# Mutating a nanobody against thiamine phosphate synthase

The target is thiamine phosphate synthase from Kordiimonadales.

Target sequence: MVKPFTPVRHQICRRAGVCVAVYIADRGRGADPLSIIRHLPAGAFVLYRDYDAVDRAAYARGLASACRKRHLPLIVAGDARLARAVKADGLHLPEYQLYRRPASWRGLLTAATHSRRALHFARLRGVDLALVSPVFETRSHPGARTLGVHRLARLVRGAGVRFAALGGVKKANAGRLRGLPLAAIAMMDGWN

Starting nanobody, numbered sequentially along the chain: QVQLAESGGGLVQPGGSLRLSCSASGGTGRITVMGWYRQAPGKQRELVASILVAFVGITNYADSVKGRFTISRDNVEKRVYLEMNNLKPEDTAVYYCNARTSGGEYWGQGTQVTVSS

Predicted structure:
Amino acid sequence: MVKPFTPVRHQICRRAGVCVAVYIADRGRGADPLSIIRHLPAGAFVLYRDYDAVDRAAYARGLASACRKRHLPLIVAGDARLARAVKADGLHLPEYQLYRRPASWRGLLTAATHSRRALHFARLRGVDLALVSPVFETRSHPGARTLGVHRLARLVRGAGVRFAALGGVKKANAGRLRGLPLAAIAMMDGWN
Amino acid sequence: QVQLAESGGGLVQPGGSLRLSCSASGGTGRITVMGWYRQAPGKQRELVASILVAFVGITNYADSVKGRFTISRDNVEKRVYLEMNNLKPEDTAVYYCNARTSGGEYWGQGTQVTVSS
Repeated sequence: MVKPFTPVRHQICRRAGVCVAVYIADRGRGADPLSIIRHLPAGAFVLYRDYDAVDRAAYARGLASACRKRHLPLIVAGDARLARAVKADGLHLPEYQLYRRPASWRGLLTAATHSRRALHFARLRGVDLALVSPVFETRSHPGARTLGVHRLARLVRGAGVRFAALGGVKKANAGRLRGLPLAAIAMMDGWN
Repeated sequence: QVQLAESGGGLVQPGGSLRLSCSASGGTGRITVMGWYRQAPGKQRELVASILVAFVGITNYADSVKGRFTISRDNVEKRVYLEMNNLKPEDTAVYYCNARTSGGEYWGQGTQVTVSS
């Protein structure tokens, strides 16, 4: 028996009304992913970004080993060869890769989406989960335009692809997402 | 190698119901997505339904089957079901189980579903 599904038990997920969560692992933006995954709730996905890290491949191998020990699904961003090399469960497409000829990939597929056009292409490319951002204000992008709940709802209406909310989701605002047909939340911080 | 075995196909009248089952065996890689595709004579194979087997609640359906078909899995992650209700002649096809891993995509041999009055 492969590990049975465990709903993610996290206060932010409960407030948002979902049982699926994605940890965005990026050393340039936060705490060391290897430290964070030791304490992630069971069933959380780990999405490894780190696009510009000089040691990306070596770090990804270590992260993949740690994820396997915790039985956490691993998604590798941007590089299908690296994803295969570390036997990741999924590939994540940054938005520009949605508009290019997609790499051949048969596992779990996610994508970054910031517009209606991106959501349309995510559907056409067979994306299993579209990460829609930025929903709420973040410290890493102060003053950037955000969707908020109302614009998020309009953006995803009729898009025909499952989506996760990303960007500034935290305890204080997660309840505002309740009632939207979101499949998951995605967060870089707030896992403590 | 992952091996997939379908069962539950058959002949049924319009409005009837069938339940397809698919079990996976072999292989060492984690199966991340399982689903059902179908192929009618002279047509391309099309997605019917898929489920992210690592998660509860993330399912995807072709528009033509929404509200009539339900994909589910039991506690054994390597088995999925397709409950087909209110069947129509246009649902007639060979139904194939599909499993996706990071290393590949795997198919069953197919099971015939025929809806005819």

The structures and binding effects described here may be plausible, but all are computed rather than measured.

## Mutant 1: Arg30Asn and Phe55Tyr

Binder Arg30, in CDR1, forms a salt bridge with target Asp89, while binder Phe55, in CDR2, rests against target Phe5 and Phe45. One mutation removes a charge and the other adds a ring hydroxyl.

Predicted affinity falls, and the starting design is kept. The mutant has no reliable modelled pose, so its contacts are unknown. Either mutation, or both, could be responsible.

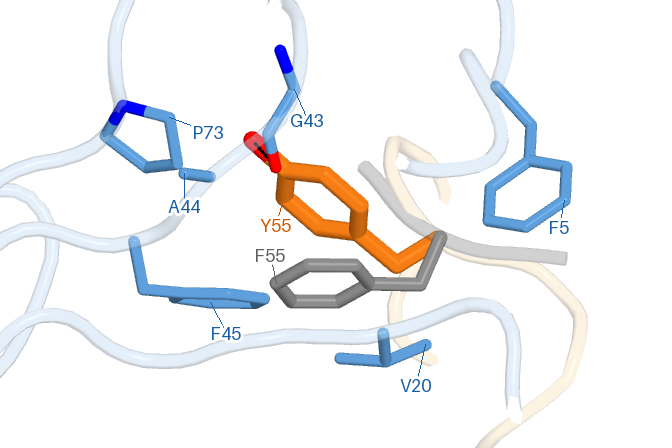
Phe55Tyr near target Phe5, Val20, Phe45 and Pro73, with the old side chain gray, the new one orange and target residues blue. Only one of the repeated predictions is pictured each time, with dashes for its possible hydrogen bonds; the discussion ignores those that don't recur across predictions.

## Mutant 2: Phe55Gly

Glycine removes the whole side chain that binder Phe55 sets against target Phe5 and Phe45.

The result is a fall in predicted affinity, with no dependable placement on the target. Losing the ring probably empties a hydrophobic contact, and glycine may also loosen the loop.

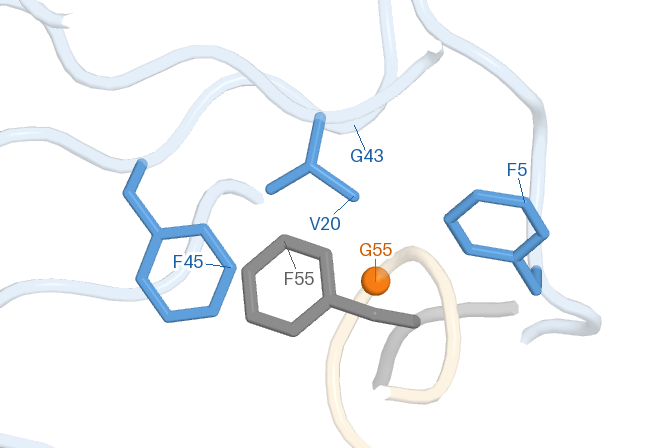
Phe55Gly, overlaid on the earlier pose, with target Phe5, Val20 and Phe45.

## Mutant 3: Arg30Phe and Thr59Trp

Two aromatic residues enter the binder. One replaces Arg30, the partner of target Asp89, and the other replaces Thr59, whose backbone hydrogen-bonds to target Arg162.

Again predicted affinity falls, and the binding geometry is uncertain. Phenylalanine cannot form a salt bridge, and tryptophan might disturb the backbone contact, but this pair does not separate the effects.

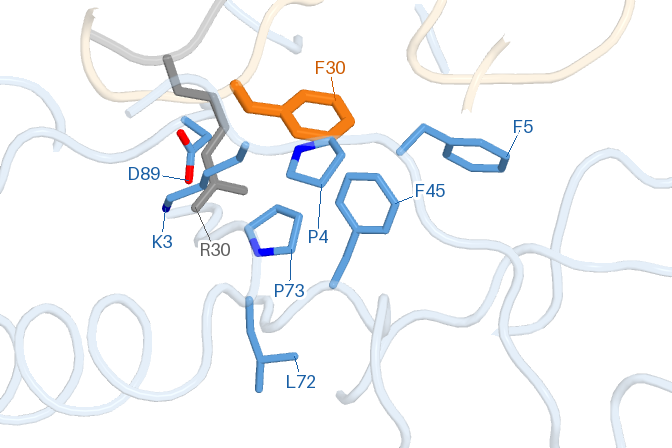
Arg30Phe among target Lys3, Phe5, Pro73 and Asp89.

## Mutant 4: Ile58Asp and Ser102Thr

Binder Ile58, in CDR2, touches target Val20 and Ala183, and becomes an acid. Binder Ser102, in CDR3, lies against target Trp105, and gains a methyl group.

Predicted affinity falls for the pair. No new contacts can be assigned with confidence. A charge beside nonpolar residues is a plausible cost, although the threonine may contribute too.

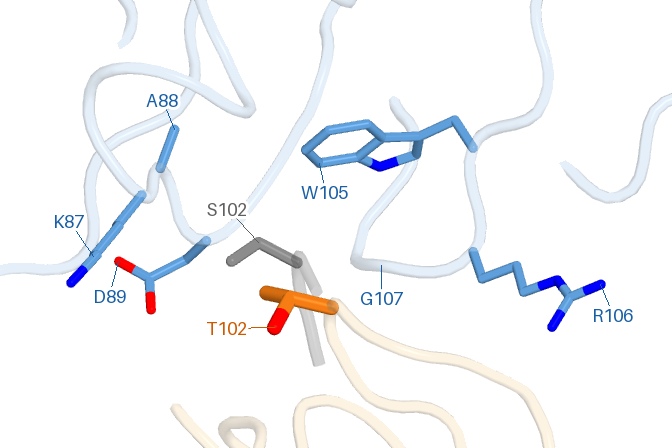
Ser102Thr near target Ala88, Asp89 and Trp105.

## Mutant 5: Ile58Thr

Threonine keeps the branched shape of binder Ile58 but offers target Val20 and Ala183 a smaller, more polar side chain.

With this mutation alone, predicted affinity falls. The pose is unresolved, but the aspartate and threonine results both fit a preference for nonpolar bulk here.

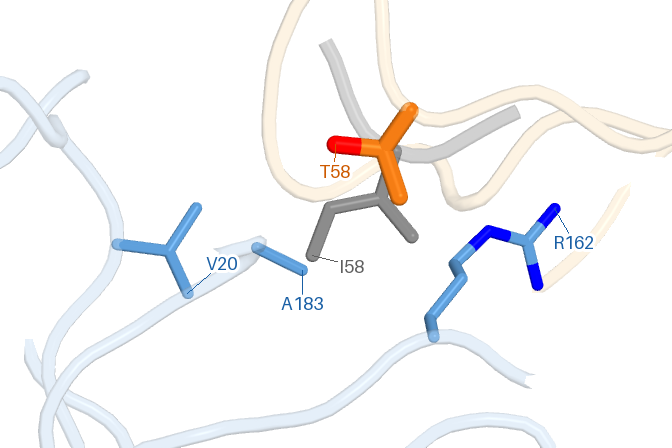
Ile58Thr with target Val20, Arg162 and Ala183.

## Mutant 6: Glu105Ile

Binder Glu105, in CDR3, lies along target Arg106 and forms a salt bridge with it. Isoleucine substitutes an uncharged hydrocarbon.

This brings a fall in predicted affinity, and no trustworthy pose emerges. The likely lesson is that nonpolar contact cannot stand in for the charge pair.

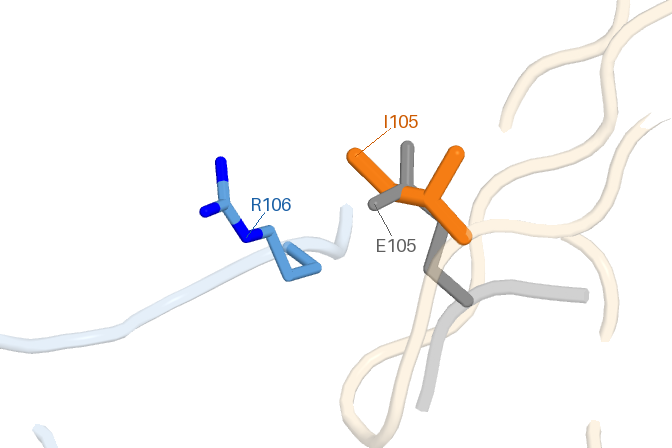
Glu105Ile beside target Arg106.

## Mutant 7: Ala54Trp

Binder Ala54, in CDR2, only grazes target Phe5 and Pro73. Tryptophan puts a large ring system in its place.

Predicted affinity falls, leaving the mutant without a convincing fit. A light contact need not mean spare room, and tryptophan may crowd the target or distort its own loop.

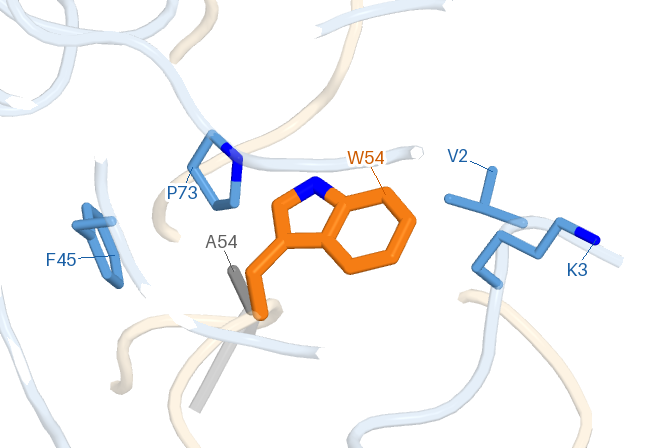
Ala54Trp, overlaid on the earlier pose, with target Val2, Lys3, Phe45 and Pro73.

## Mutant 8: Ser102Ile

Binder Ser102, next to target Trp105, trades its small polar side chain for a larger hydrophobic one.

Here too predicted affinity falls, and the contacts remain undetermined. Isoleucine and the threonine of mutant 4 both branch close to the backbone, so the site may be too tight for either.

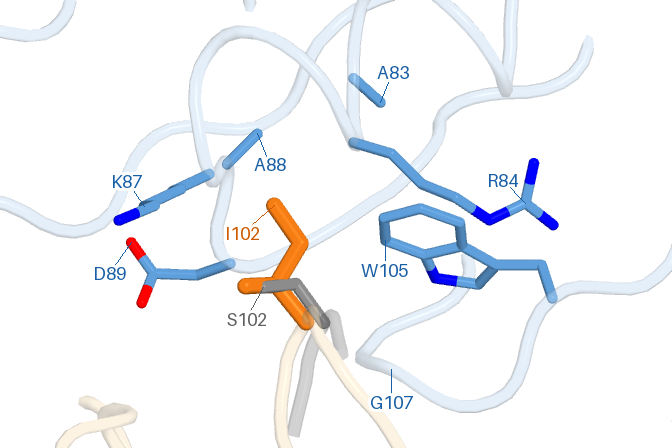
Ser102Ile, overlaid on the earlier pose, with target Arg84, Ala88, Asp89 and Trp105.

## Mutant 9: Arg30Gln

Glutamine keeps a long polar side chain at binder position 30 but lacks the charge that pairs with target Asp89.

The mutant's predicted affinity falls. Although it has no settled pose, this single mutation shows that Arg30 matters in the model, probably through its salt bridge.

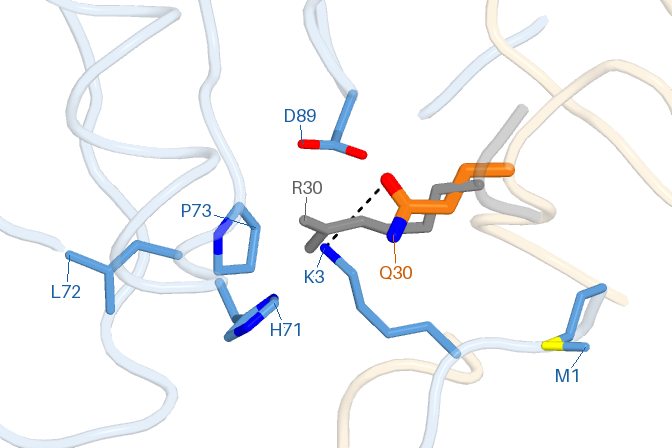
Arg30Gln near target Lys3, His71, Pro73 and Asp89.

## Mutant 10: Phe55Tyr

This time the only change is a hydroxyl on binder Phe55, the ring that meets target Phe5 and Phe45.

Predicted affinity falls, so the starting nanobody is still the best design so far. The mutant cannot be placed reliably, but a hydroxyl may be costly to bury among nonpolar groups. That could account for at least part of the loss in mutant 1.

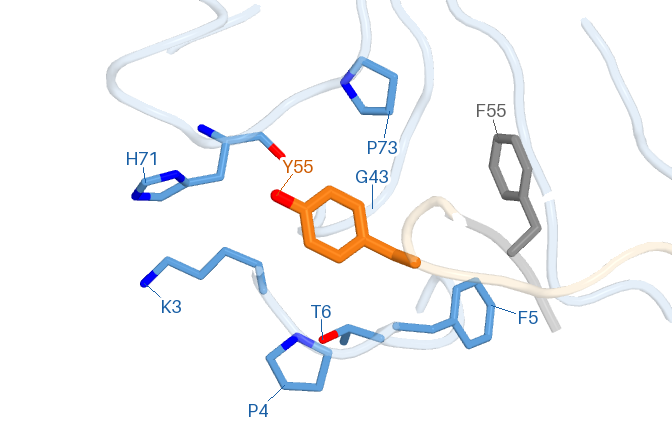
Phe55Tyr, overlaid on the earlier pose, with target Pro4, Phe5, His71 and Pro73.

## Mutant 11: Val33His and Leu52Ala

Binder Val33, in CDR1, just reaches target Leu108 and Asp128, while binder Leu52, in CDR2, sits firmly against both. The first side chain grows and becomes polar as the second shrinks.

Predicted affinity rises, and both mutations enter the best design so far.

Binder His33 now contacts both target residues and hydrogen-bonds to Asp128, which binder Ala52 only brushes. The pose shifts as well. Binder Arg30 gains contacts with target Phe5 and Pro73 and a hydrogen bond to the backbone of target His71. Binder Thr32, Phe55 and Ile58 lose their respective contacts with target Asp89, Phe5 and Val20. Giving the target's Asp128 a polar partner plausibly helps, but this mutant alone cannot divide the credit.

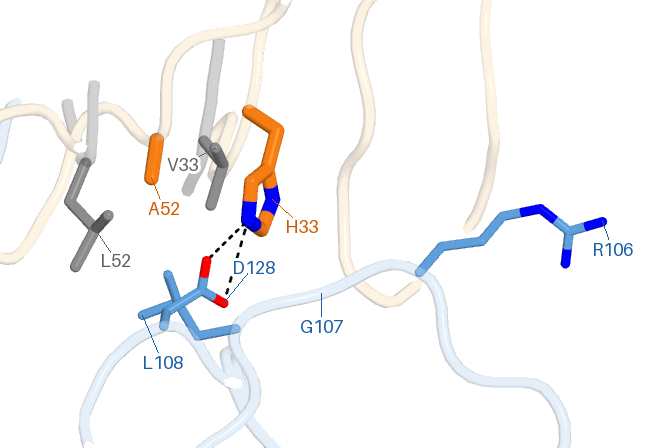
Val33His and Leu52Ala with target Arg106, Gly107, Leu108 and Asp128.

## Mutant 12: Phe55His

In the shifted pose, binder Phe55 is surrounded by target Val20, Phe45, Leu108, Thr110, Asp128 and Leu129. Histidine offers a smaller, polar ring.

Predicted affinity falls sharply, with no credible pose. Glycine, tyrosine and histidine all fare worse than phenylalanine, suggesting that this largely hydrophobic patch needs both bulk and a nonpolar surface.

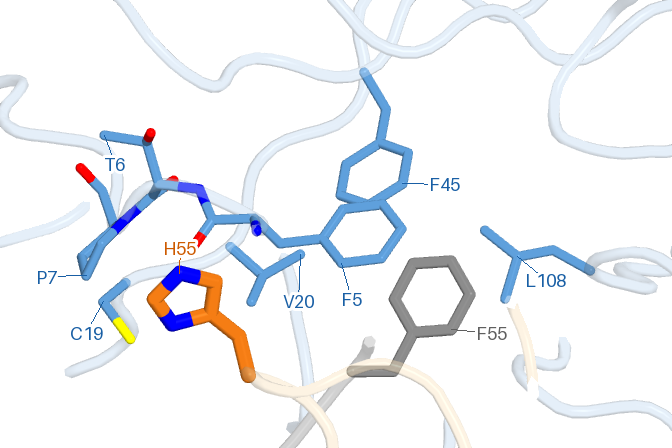
Phe55His, overlaid on the earlier pose, with target Phe5, Val20, Phe45 and Leu108.

## Mutant 13: Gly29Phe and Arg30Tyr

Neighbouring CDR1 residues both become aromatic. Binder Gly29 skims target Met1, Val2 and Lys3. Binder Arg30 contacts target Lys3, Phe5 and Pro73, and bonds to the target's His71 backbone and Asp89 carboxylate.

Predicted affinity holds about level, and the pair is not carried forward.

Binder Phe29 meets target Lys87. Binder Tyr30 lacks the salt bridge, but keeps the other contacts, adds target Pro4 and Leu72, and hydrogen-bonds through its backbone to target Asp89. Binder Gly26 and Arg100 gain hydrogen bonds to the target backbone at Val2 and Arg106, respectively, while binder His33 loses touch with target Leu108. The gains and losses may cancel.

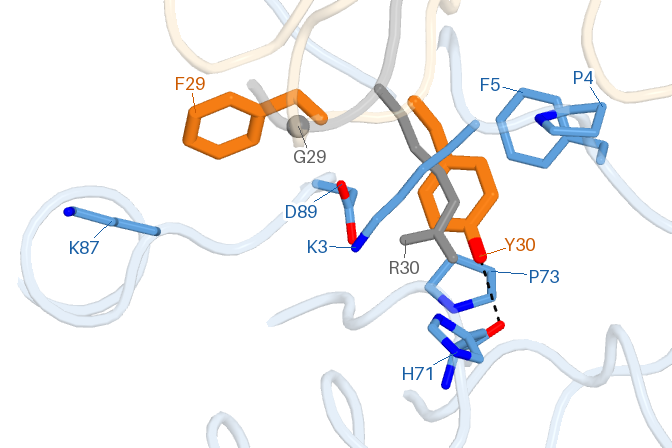
Gly29Phe and Arg30Tyr among target Lys3, Phe5, His71, Pro73, Lys87 and Asp89.

## Mutant 14: Gly29Phe

Binder Gly29, in faint contact with the target's N-terminus, becomes phenylalanine while Arg30 stays in place.

Now predicted affinity rises, making this the best design so far.

Binder Phe29 again lies against target Lys87, whose hydrocarbon stem could suit a ring. Binder Arg30 gains contact with target Val2 and a hydrogen bond to the backbone of target Lys3, though binder Arg100 no longer rests on target Arg106. Added surface or a stiffer loop may explain the gain. The comparison with mutant 13 suggests that Arg30Tyr offsets this benefit, probably by giving up the salt bridge.

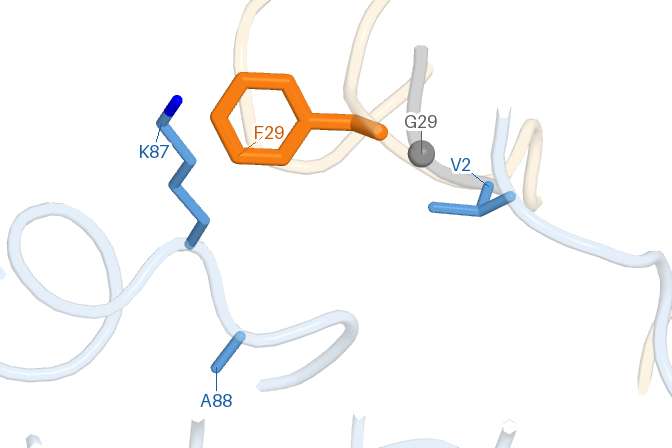
Gly29Phe with target Val2, Lys87 and Ala88.

## Mutant 15: Gly57Asp

Binder Gly57, in CDR2, has no consistent contact with the target. Aspartate adds a side chain and a negative charge.

There is a steep fall in predicted affinity, and the binding mode becomes uncertain. Contacts do not explain this. Glycine may permit a backbone shape that the loop needs to present binder Phe55.

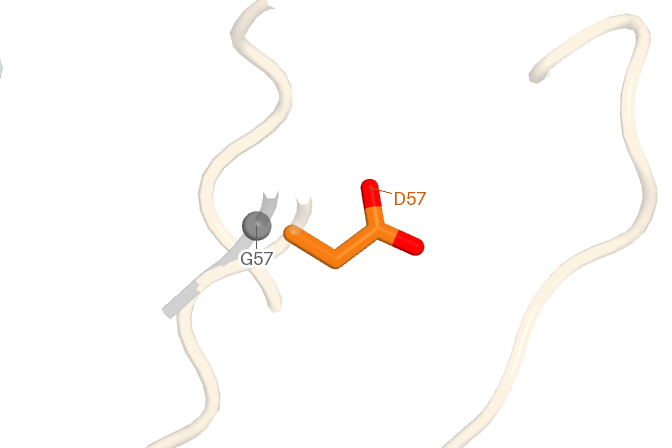
Gly57Asp, overlaid on the earlier pose, with no target residue near enough to draw.

## Mutant 16: Ala52Leu

Binder Ala52 makes only slight contact with target Asp128. This mutation restores the original leucine, now alongside binder His33 and Phe29.

Predicted affinity rises, and the leucine is kept.

Binder Leu52 presses against target Asp128. Binder Thr32 gains a hydrogen bond to the backbone of target Leu108, the binder's framework residue Asn75 reaches target Pro4, and binder Arg100 returns to target Arg106. Binder Arg30 loses its contact with target Val2 and its hydrogen bonds to the target backbone at Lys3 and His71. Leucine probably fills space that alanine leaves open. This also points to Val33His as the helpful half of mutant 11, although the background has since changed.

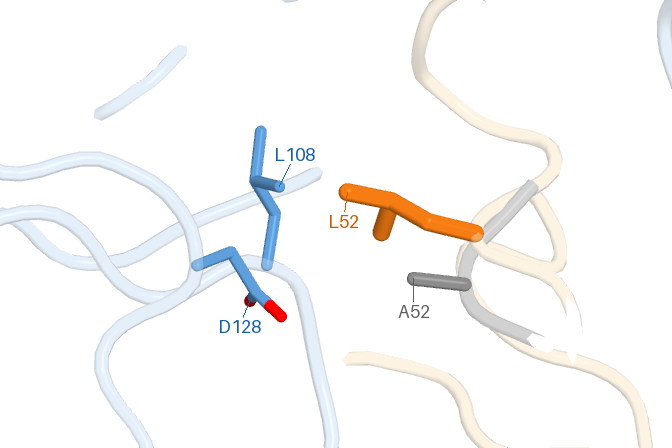
Ala52Leu beside target Leu108 and Asp128.

## The final design

Mutant 16 is the best overall: QVQLAESGGGLVQPGGSLRLSCSASGGTFRITHMGWYRQAPGKQRELVASILVAFVGITNYADSVKGRFTISRDNVEKRVYLEMNNLKPEDTAVYYCNARTSGGEYWGQGTQVTVSS

It differs from the start only by Gly29Phe and Val33His. Its predicted affinity is far higher, and its interface is modelled with moderate confidence.

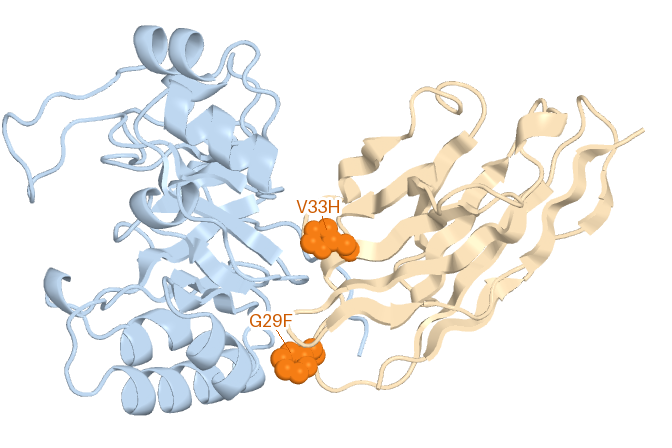
The whole final complex, with the target pale blue, the binder pale orange and the side chains from Gly29Phe and Val33His as orange spheres.

## What this target wants from a binder

The predictions favor a nonpolar ring at binder position 55, set against the target's strand residues Val20, Phe45, Leu108 and Leu129. In the same loop they favor a small residue at 54, glycine at 57 and a hydrophobic side chain at 58, which ends up against target Arg162.

They also favor complementary charges, with binder Arg30 facing target Asp89 and binder Glu105 facing target Arg106. Target Asp128 is best served by a hydrogen-bonding histidine at binder position 33 with leucine at 52 beside it. A ring at binder position 29 extends the interface to target Lys87. Binder position 102 suits a small polar residue: in the final model, serine lies against target Trp105 and hydrogen-bonds to the target backbone at Ala88 and Asp89.

The predictions argue against neutralizing binder positions 30 and 105, making 55 or 58 smaller or more polar, adding bulk at 54 or 102, trimming 52 to alanine, and placing aspartate at 57.